The starting design was a 121-residue nanobody, modelled against a nucleotidyltransferase domain-containing protein from Mitsuokella multacida.

Target sequence: MKPKLPFLEGFIQDVKKIYGKDLKRMILFGSYARKEQTVDSDINIFVIVDDRLDSLKKKDNALYDASYELTLSSGVPVHPMAVSKTQFDKWKDVYPLYREVQKDGVVLYDADSRKDV

Starting nanobody: QVQLVESGGGLVQAGGSLRLSCAASGFTSGIVLVRWYRQAPGKEREWVAAIVTSSGTAYYADSVKGRFTISRDNAKNTVYLQMNSLKPEDTAVYYCNVLERPGRPIYAKYWGQGTQVTVSA

Computed backbone of the complex, before any changes:
Amino acid sequence: MKPKLPFLEGFIQDVKKIYGKDLKRMILFGSYARKEQTVDSDINIFVIVDDRLDSLKKKDNALYDASYELTLSSGVPVHPMAVSKTQFDKWKDVYPLYREVQKDGVVLYDADSRKDV
Amino acid sequence: QVQLVESGGGLVQAGGSLRLSCAASGFTSGIVLVRWYRQAPGKEREWVAAIVTSSGTAYYADSVKGRFTISRDNAKNTVYLQMNSLKPEDTAVYYCNVLERPGRPIYAKYWGQGTQVTVSA
């Protein structure tokens, strides 16, 4: 039986507090997104932030601390990766990781998400 | 360095009990979780239980809740899995797993060699 994806809402709220309005998307990727996870699989979360690289690096420890709380409560290592929106938009069709995120990723949060129906 | 040795497996009749041990040596700071997994013949390895080393908080798979108890003896650097009301479907090789956090955001995983548990009908 494949491991179930843990509840992510607490982590999502923590990340929204870290980046505020600059947080644009959070995307699950890798084996959990493809539903190919095993008991050895880690959880990978791509975090797109509309901010400069040096500002992102200043917040990395807060991001890692938030992911550590989820690791403890879920029993599964959680790896967040923050990237600038500018970097992602520039290289999304070039870098294999960015292509994987777009191909297989599951959107967990989208700042521009709106539904009319 | 870190060595994990499981023990306490064996043959037991259904309804019986066993206590597994995971003895760790070479531990340094940074161990955050100790987990038990099991693998039955022809099946995927599955998670069974986990304990958070700092708080002692324990988590269990639904299939073992109420029958298994994970605990830690800090004086012996040993984690236990008390298995009660054993069923034939509990038959498996049981593995200890350690999650270590040597730094942000780095994790390392260590596996023991496994101990066989066989539950006869």
């Amino acid at each position: 039986m494949k491991p179930k994806l843990p509840f992510l809402e607490g982590f999502i709220q923590d990340v929204k507090k870290i980046y505020g309005k600059d947080l644009k998307r959070m995307i699950l990727f890798g084996s959990y997104a493809r539903k190919e996870q095993t008991v050895d699989s880690d959880i990978n979360i791509f975090v797109i932030v509309d901010d400069r690289l040096d500002s992102l690096k200043k917040k990395d420890n807060a991001l890692y601390d938030a992911s550590y709380e989820l690791t403890l409560s879920s029993g599964v290592p959680v790896h967040p990766m923050a990237v600038s929106k500018t970097q992602f938009d520039k290289w999304k069709d070039v870098y294999p990781l960015y292509r994987e995120v777009q191909k297989d990723g599951v959107v967990l949060y989208d700042a521009d998400s709106r539904k009319d129906v | 360095q870190v060595q994990l040795v499981e023990s306490g497996g064996g043959l037991v009749q259904a309804g019986g009990s066993l206590r597994l041990s995971c003895a760790a040596s070479g531990f340094t700071s940074g161990i955050v979780l100790v987990r038990w997994y099991r693998q039955a013949p022809g099946k995927e390895r599955e998670w069974v239980a986990a304990i958070v080393t700092s708080s002692g908080t324990a988590y269990y798979a639904d299939s073992v809740k109420g029958r298994f108890t994970i605990s830690r003896d800090n004086a012996k650097n040993t984690v236990y899995l008390q298995m009660n009301s054993l069923k034939p479907e509990d038959t498996a090789v049981y593995y200890c797993n350690v999650l270590e956090r040597p730094g942000r955001p780095i994790y390392a995983k260590y596996w023991g060699q496994g101990t066989q548990v066989t539950v006869s009908a």

Numbering runs sequentially along each chain and follows no antibody scheme. The binder laid its CDR3 loop along the target helix bearing Asn61, Tyr64, Asp65, Tyr68 and Thr71, and across the nearby Pro77 and His79. CDR1 reached the target's Tyr68 and Gly75, while the framework met a target loop at Val39 and Asp40. Every structure and every effect on binding described here was computed, and none was measured. Each step applied one or more swaps to the incumbent, the best design up to that point.

The first step was S29F, at a CDR1 serine with no steady target contact. The variant's predicted affinity came out behind that of the starting design. No reliable pose emerged, and the contacts offered no explanation.

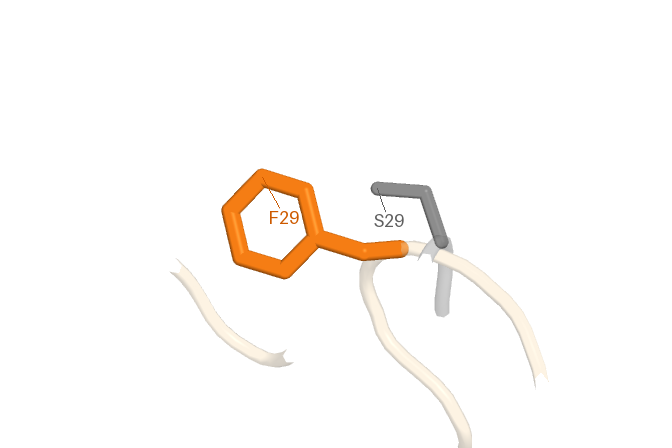
S29F overlaid on the earlier pose, with no target residue near enough to draw; close-ups show old side chains in gray, new ones in orange and target residues in blue. Here and below, any dashes link polar atoms that lie close in one sampled model; the text counts only contacts that most of the models share.

Next came R104H/Y107S, both in CDR3. Arg104 lay against the target's Asn61 and Tyr64 and formed a salt bridge with Asp65. Tyr107 touched the target's Tyr68, Thr71, Pro77 and His79, and hydrogen-bonded to Thr71. With both swaps, the complex was predicted to be far less stable. The binder could not be placed with confidence. Losing a positive charge and a large ring could each have hurt, and this step could not separate them.

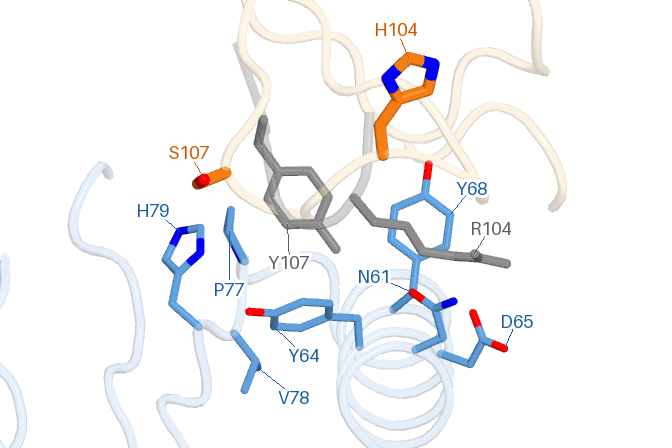
R104H/Y107S, with target residues including Tyr64, Asp65, Tyr68 and His79.

R104K changed only the arginine that paired with the target's Asp65. Introducing it increased the predicted affinity, and the variant became the incumbent. Lys104 kept the salt bridge and the Tyr64 contact but lost Asn61, while the binder's Trp47 gained a contact with the target's Met1. Retaining a positive charge on a long side chain probably preserved the interaction, though the contacts did not clearly show why lysine did better.

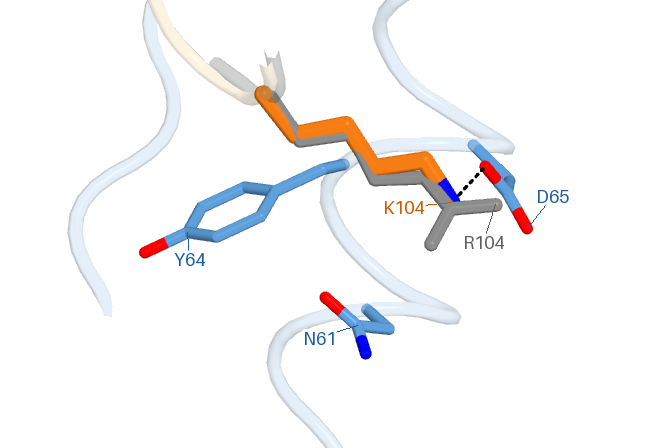
R104K with the target's Asn61, Tyr64 and Asp65.

P105N replaced the neighbouring CDR3 proline, which rested on the target's Tyr64. The calculation placed it above the incumbent, and it was carried forward. Asn105 still touched Tyr64 and added hydrogen bonds to the target's His79, one through its own backbone, and to the backbone of Pro80. The binder's Lys104 also regained Asn61. Proline has neither a backbone NH nor a polar side chain, whereas asparagine has both, which probably let the loop engage this target strand.

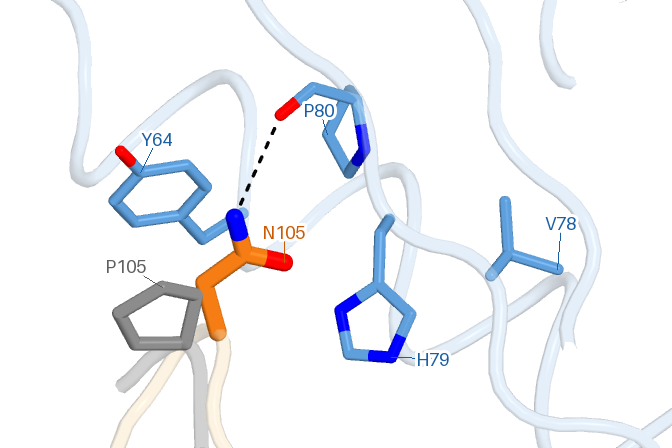
P105N with the target's Tyr64, Val78, His79 and Pro80.

The binder was then modified by R35L/L99V. Arg35 in CDR1 hydrogen-bonded to the backbone of the target's Gly75, and Leu99 in CDR3 leaned on Pro77. Predicted affinity rose, and both swaps joined the incumbent. Leu35 now nestled against Gly75, while Val99 only grazed Pro77. A nonpolar side chain may suit this glycine and proline surface better than a charge that is costly to bury, but neither swap was tested alone.

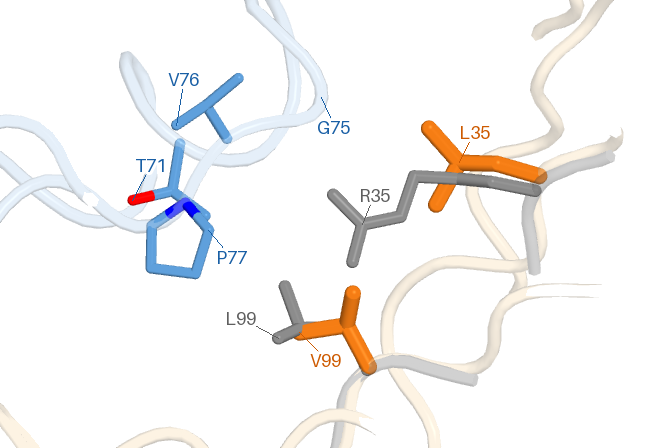
R35L/L99V with the target's Thr71, Gly75, Val76 and Pro77.

In Y59N/P102V, the CDR2 tyrosine had touched the target's Met1, and the CDR3 proline had no lasting partner. The pair came out behind the incumbent in predicted affinity. The pose shifted, with Asn59 touching the target's Leu72 and hydrogen-bonding to its backbone, while Val102 found no steady contact. The binder's Leu33 and Leu35 both left Gly75, and Leu33 also left Leu72. New contacts, including theirs with Tyr68 and Pro77 respectively, apparently did not compensate.

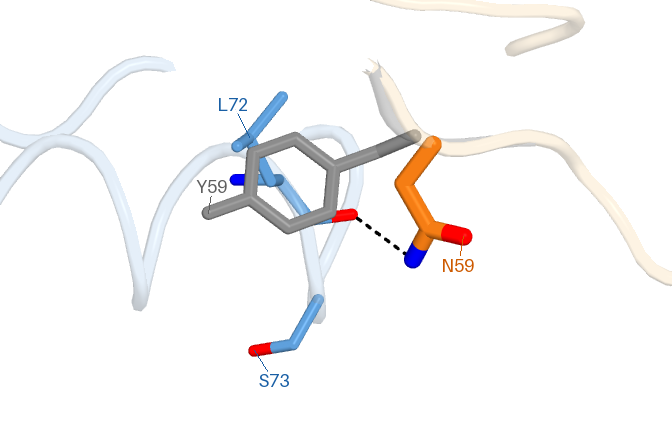
Y59N with the target's Leu72 and Ser73, the old binder overlaid on the new pose.

Y107R/K109R altered two CDR3 residues. Tyr107 lay between the target's helix and Pro77, while Lys109 formed a salt bridge with Asp42, hydrogen-bonded to the backbone of Asp40 and touched Pro77. The resulting complex was expected to be much less stable. It adopted a different pose, in which Arg107 merely brushed the target's Leu97. Arg109 still paired with Asp42 and reached His79 and Met81. Loss of the ring was a plausible cause, although either swap could have contributed.

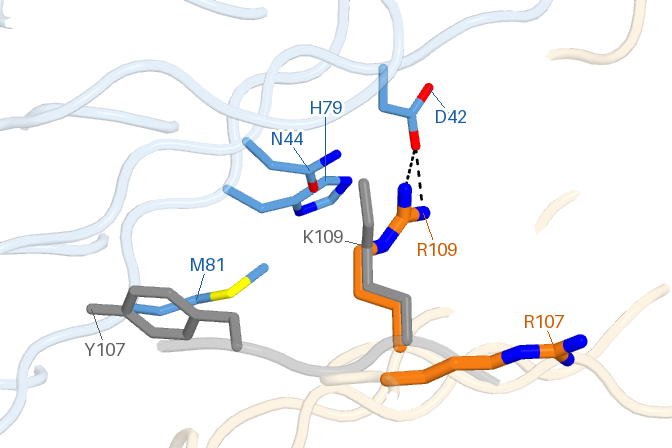
Y107R/K109R with the target's Asp42, Asn44, His79 and Met81, the old binder overlaid on the new pose.

Y59N was then tried alone, again replacing the tyrosine beside the target's Met1. It sharply decreased the predicted affinity. Once more the pose slid and Asn59 bonded to the backbone of the target's Leu72. The binder's Leu33 lost Leu72 and Gly75, and its Tyr37 lost Val39. Even a new salt bridge from the binder's Arg45 to Asp40 did not offset the loss, suggesting that the tyrosine helped hold the binder in register.

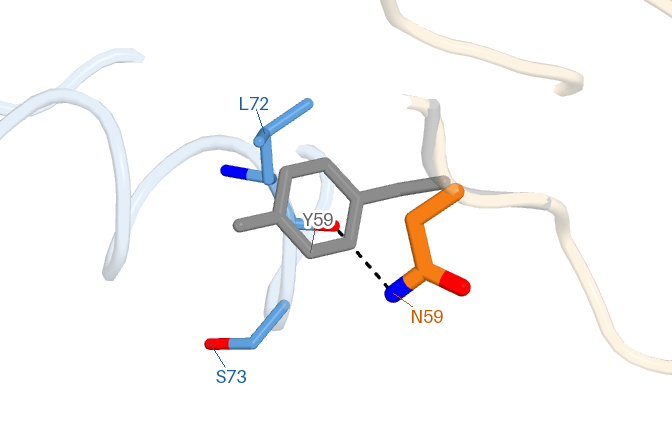
Y59N with the target's Leu72 and Ser73, the old binder overlaid on the new pose.

K104S exchanged the lysine that lay along the target's Asn61 and Tyr64 and paired with Asp65. The prediction put it far below the incumbent. No dependable pose was found. Serine is short and neutral, so it presumably supplied neither the packing nor the salt bridge that lysine and arginine had offered.

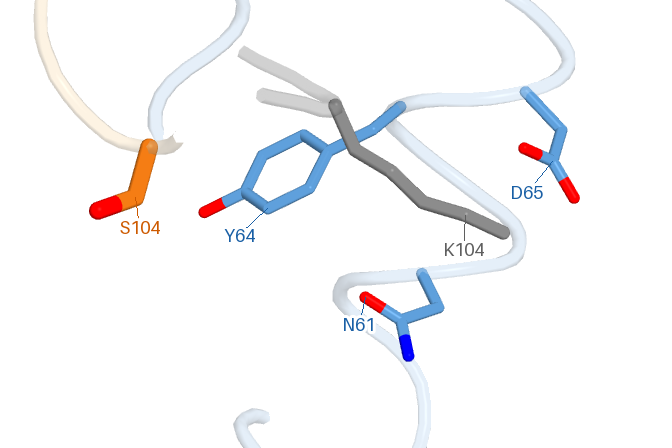
K104S overlaid on the earlier pose, with the target's Asn61, Tyr64 and Asp65.

K104R/N105D changed both that lysine and the asparagine bonded to the target's His79 and Pro80. Computed affinity fell steeply, and the pose was uncertain. Since arginine had been accommodated at 104 in the starting design, suspicion fell on Asp105, though it was not isolated. Aspartate lacks the amide's hydrogen-bond donor and would bring a negative charge near the target's Asp60 and Asp65.

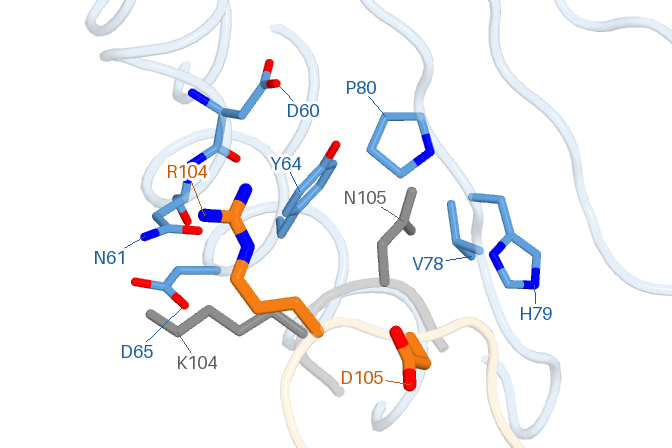
K104R/N105D overlaid on the earlier pose, with target residues including Asp60, Asp65, His79 and Pro80.

V99I lengthened the CDR3 valine that just reached the target's Pro77. In predicted affinity it came out about even with the incumbent, which stayed in place. Ile99 made fuller contact with Pro77, so extra packing here seemed to count for little.

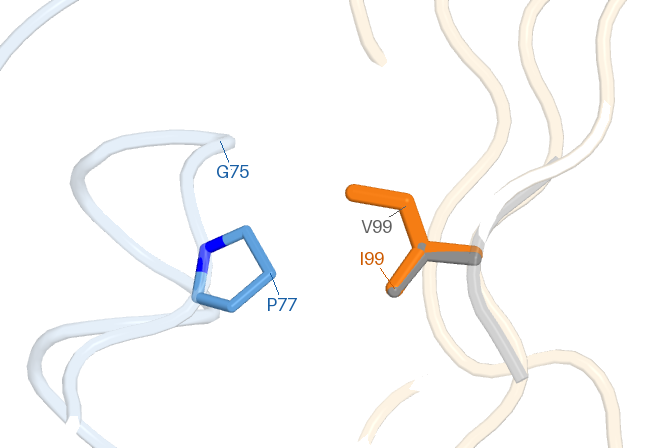
V99I with the target's Gly75 and Pro77.

N105Y put a ring in place of the asparagine that touched the target's Tyr64 and bonded to His79 and Pro80. The modelled complex was far less stable. Tyr105 kept Tyr64 but made none of those hydrogen bonds, and the binder's Lys104 lost its own Tyr64 contact. The site appeared to favor a compact amide over added bulk.

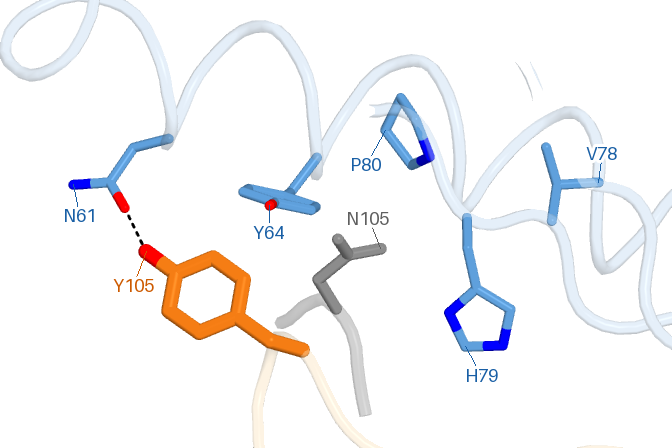
N105Y with target residues including Tyr64, His79 and Pro80.

Y107S returned on its own, replacing the ring that touched the target's Tyr68, Thr71, Pro77 and His79. It greatly reduced the predicted affinity and left no trustworthy pose. Serine has a hydroxyl, but probably could neither fill the space nor carry that hydroxyl as far as Thr71.

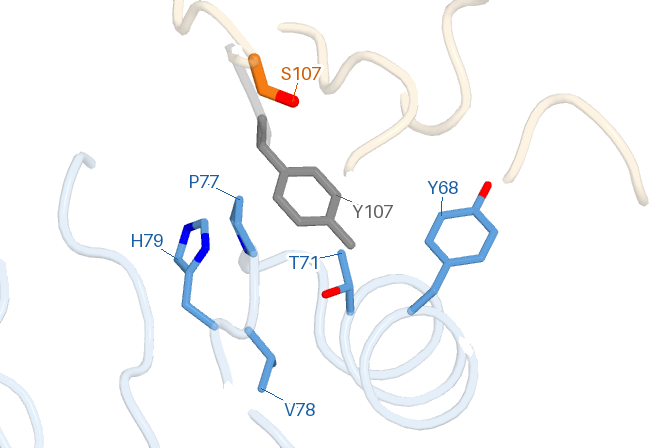
Y107S overlaid on the earlier pose, with target residues including Tyr68, Thr71, Pro77 and His79.

V52Y/K109G changed a CDR2 valine resting on the target's Leu72, along with the lysine that engaged Asp40, Asp42 and Pro77. The calculation ranked it far beneath the incumbent and gave no clear pose. Tyrosine may have crowded Leu72, and glycine cannot form the salt bridge, but their shares of the loss remained unknown.

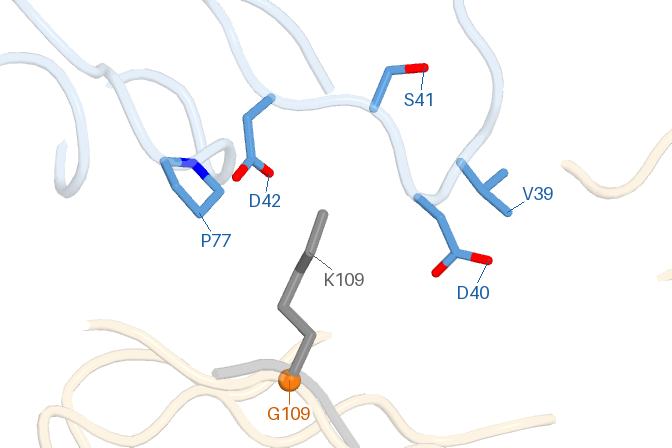
K109G overlaid on the earlier pose, with target residues including Asp40, Asp42 and Pro77.

Y107F removed just the hydroxyl from the tyrosine hydrogen-bonded to the target's Thr71. Predicted affinity dropped heavily, and the model could not settle on a pose. Because phenylalanine retains the ring, this suggested that the hydrogen bond mattered as well as the packing.

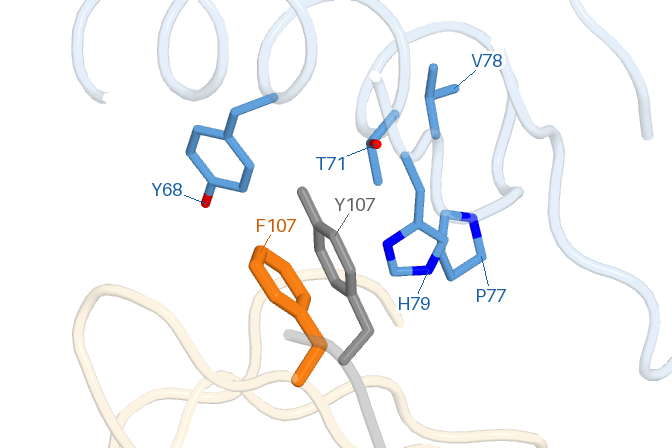
Y107F overlaid on the earlier pose, with target residues including Tyr68, Thr71, Pro77 and His79.

T53I altered a CDR2 threonine that had no consistent target contact. Its predicted affinity was roughly level with that of the incumbent, which was retained. Ile53 found no steady partner either, so the position probably lay outside the interface.

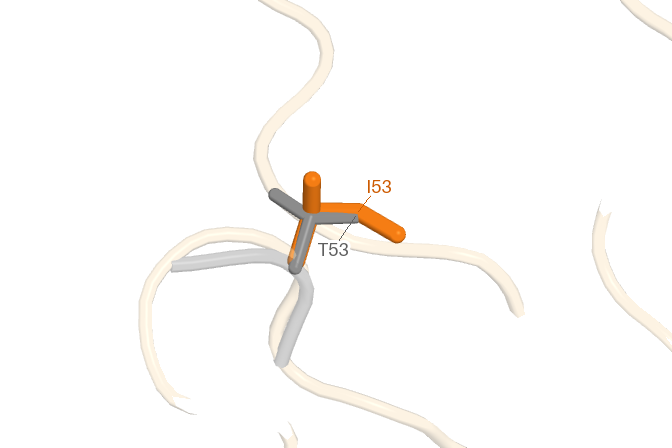
T53I, with no target residue near enough to draw.

R101K replaced the CDR3 arginine lying against the target's Tyr68. The complex was predicted to be much less stable, and no convincing pose remained. Lysine keeps the charge but lacks the flat guanidinium group, which may have stacked on the tyrosine ring. The same exchange had been favored at 104, so a conservative swap has to be judged in its surroundings.

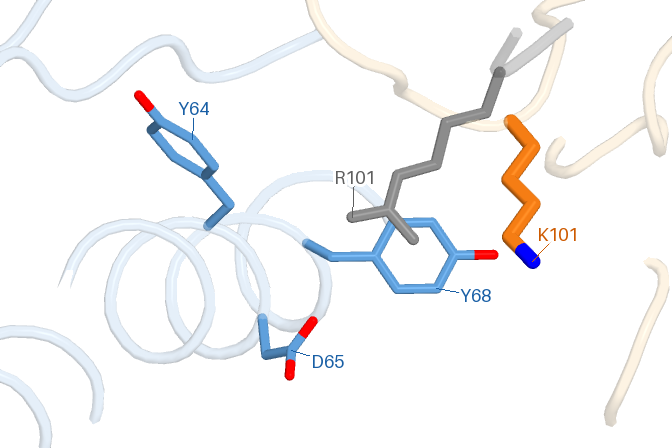
R101K overlaid on the earlier pose, with the target's Tyr64, Asp65 and Tyr68.

Y107N put an amide in place of the tyrosine that spanned the target's Tyr68, Thr71, Pro77 and His79. It strongly lowered the predicted affinity, again without a reliable pose. Together with serine and phenylalanine, it suggested that neither a polar group nor a ring was enough alone.

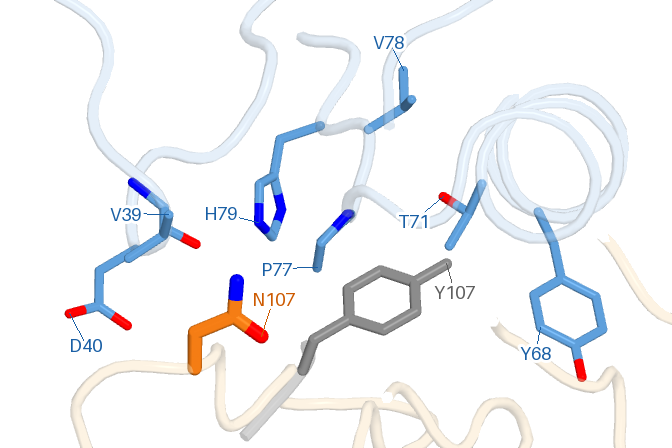
Y107N overlaid on the earlier pose, with target residues including Tyr68, Thr71, Pro77 and His79.

The best design overall carried R35L/L99V/R104K/P105N. Its predicted binding was far better than that of the starting design, and its interface was modelled with confidence.

Final nanobody: QVQLVESGGGLVQAGGSLRLSCAASGFTSGIVLVLWYRQAPGKEREWVAAIVTSSGTAYYADSVKGRFTISRDNAKNTVYLQMNSLKPEDTAVYYCNVVERPGKNIYAKYWGQGTQVTVSA

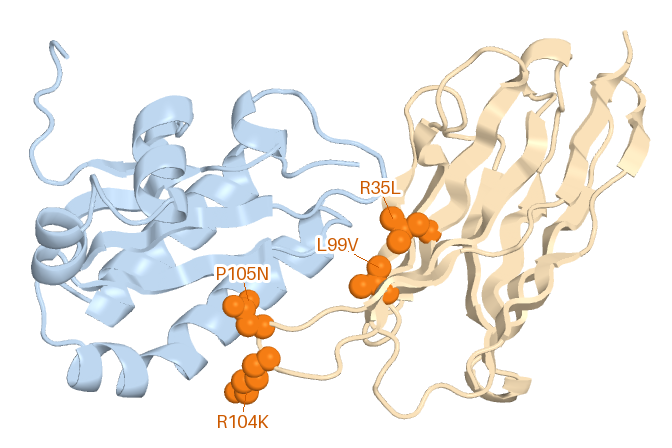
The whole final complex, with the target in pale blue, the binder in pale orange and the side chains that differ from the start as orange spheres.

For this target, the predictions favored an interface carried by CDR3. Binder position 107 called for tyrosine, with its ring among the target's Tyr68, Pro77 and His79 and its hydroxyl available to Thr71. Position 101 preferred arginine against Tyr68. Position 104 wanted a long, positive side chain for Asp65, preferably lysine, and 105 did best with asparagine bonded to His79 and Pro80. Lys109, facing the target's Asp40 and Asp42, seemed worth keeping, although it was never changed alone.

Around that core, the models favored the binder's Tyr59 against the target's Met1, and Leu35 paired with valine or isoleucine at 99 over Gly75 and Pro77. They argued against replacing Tyr107, Arg101 or Tyr59, putting a short neutral residue at 104, placing a large ring or probably an acid at 105, and introducing phenylalanine at 29.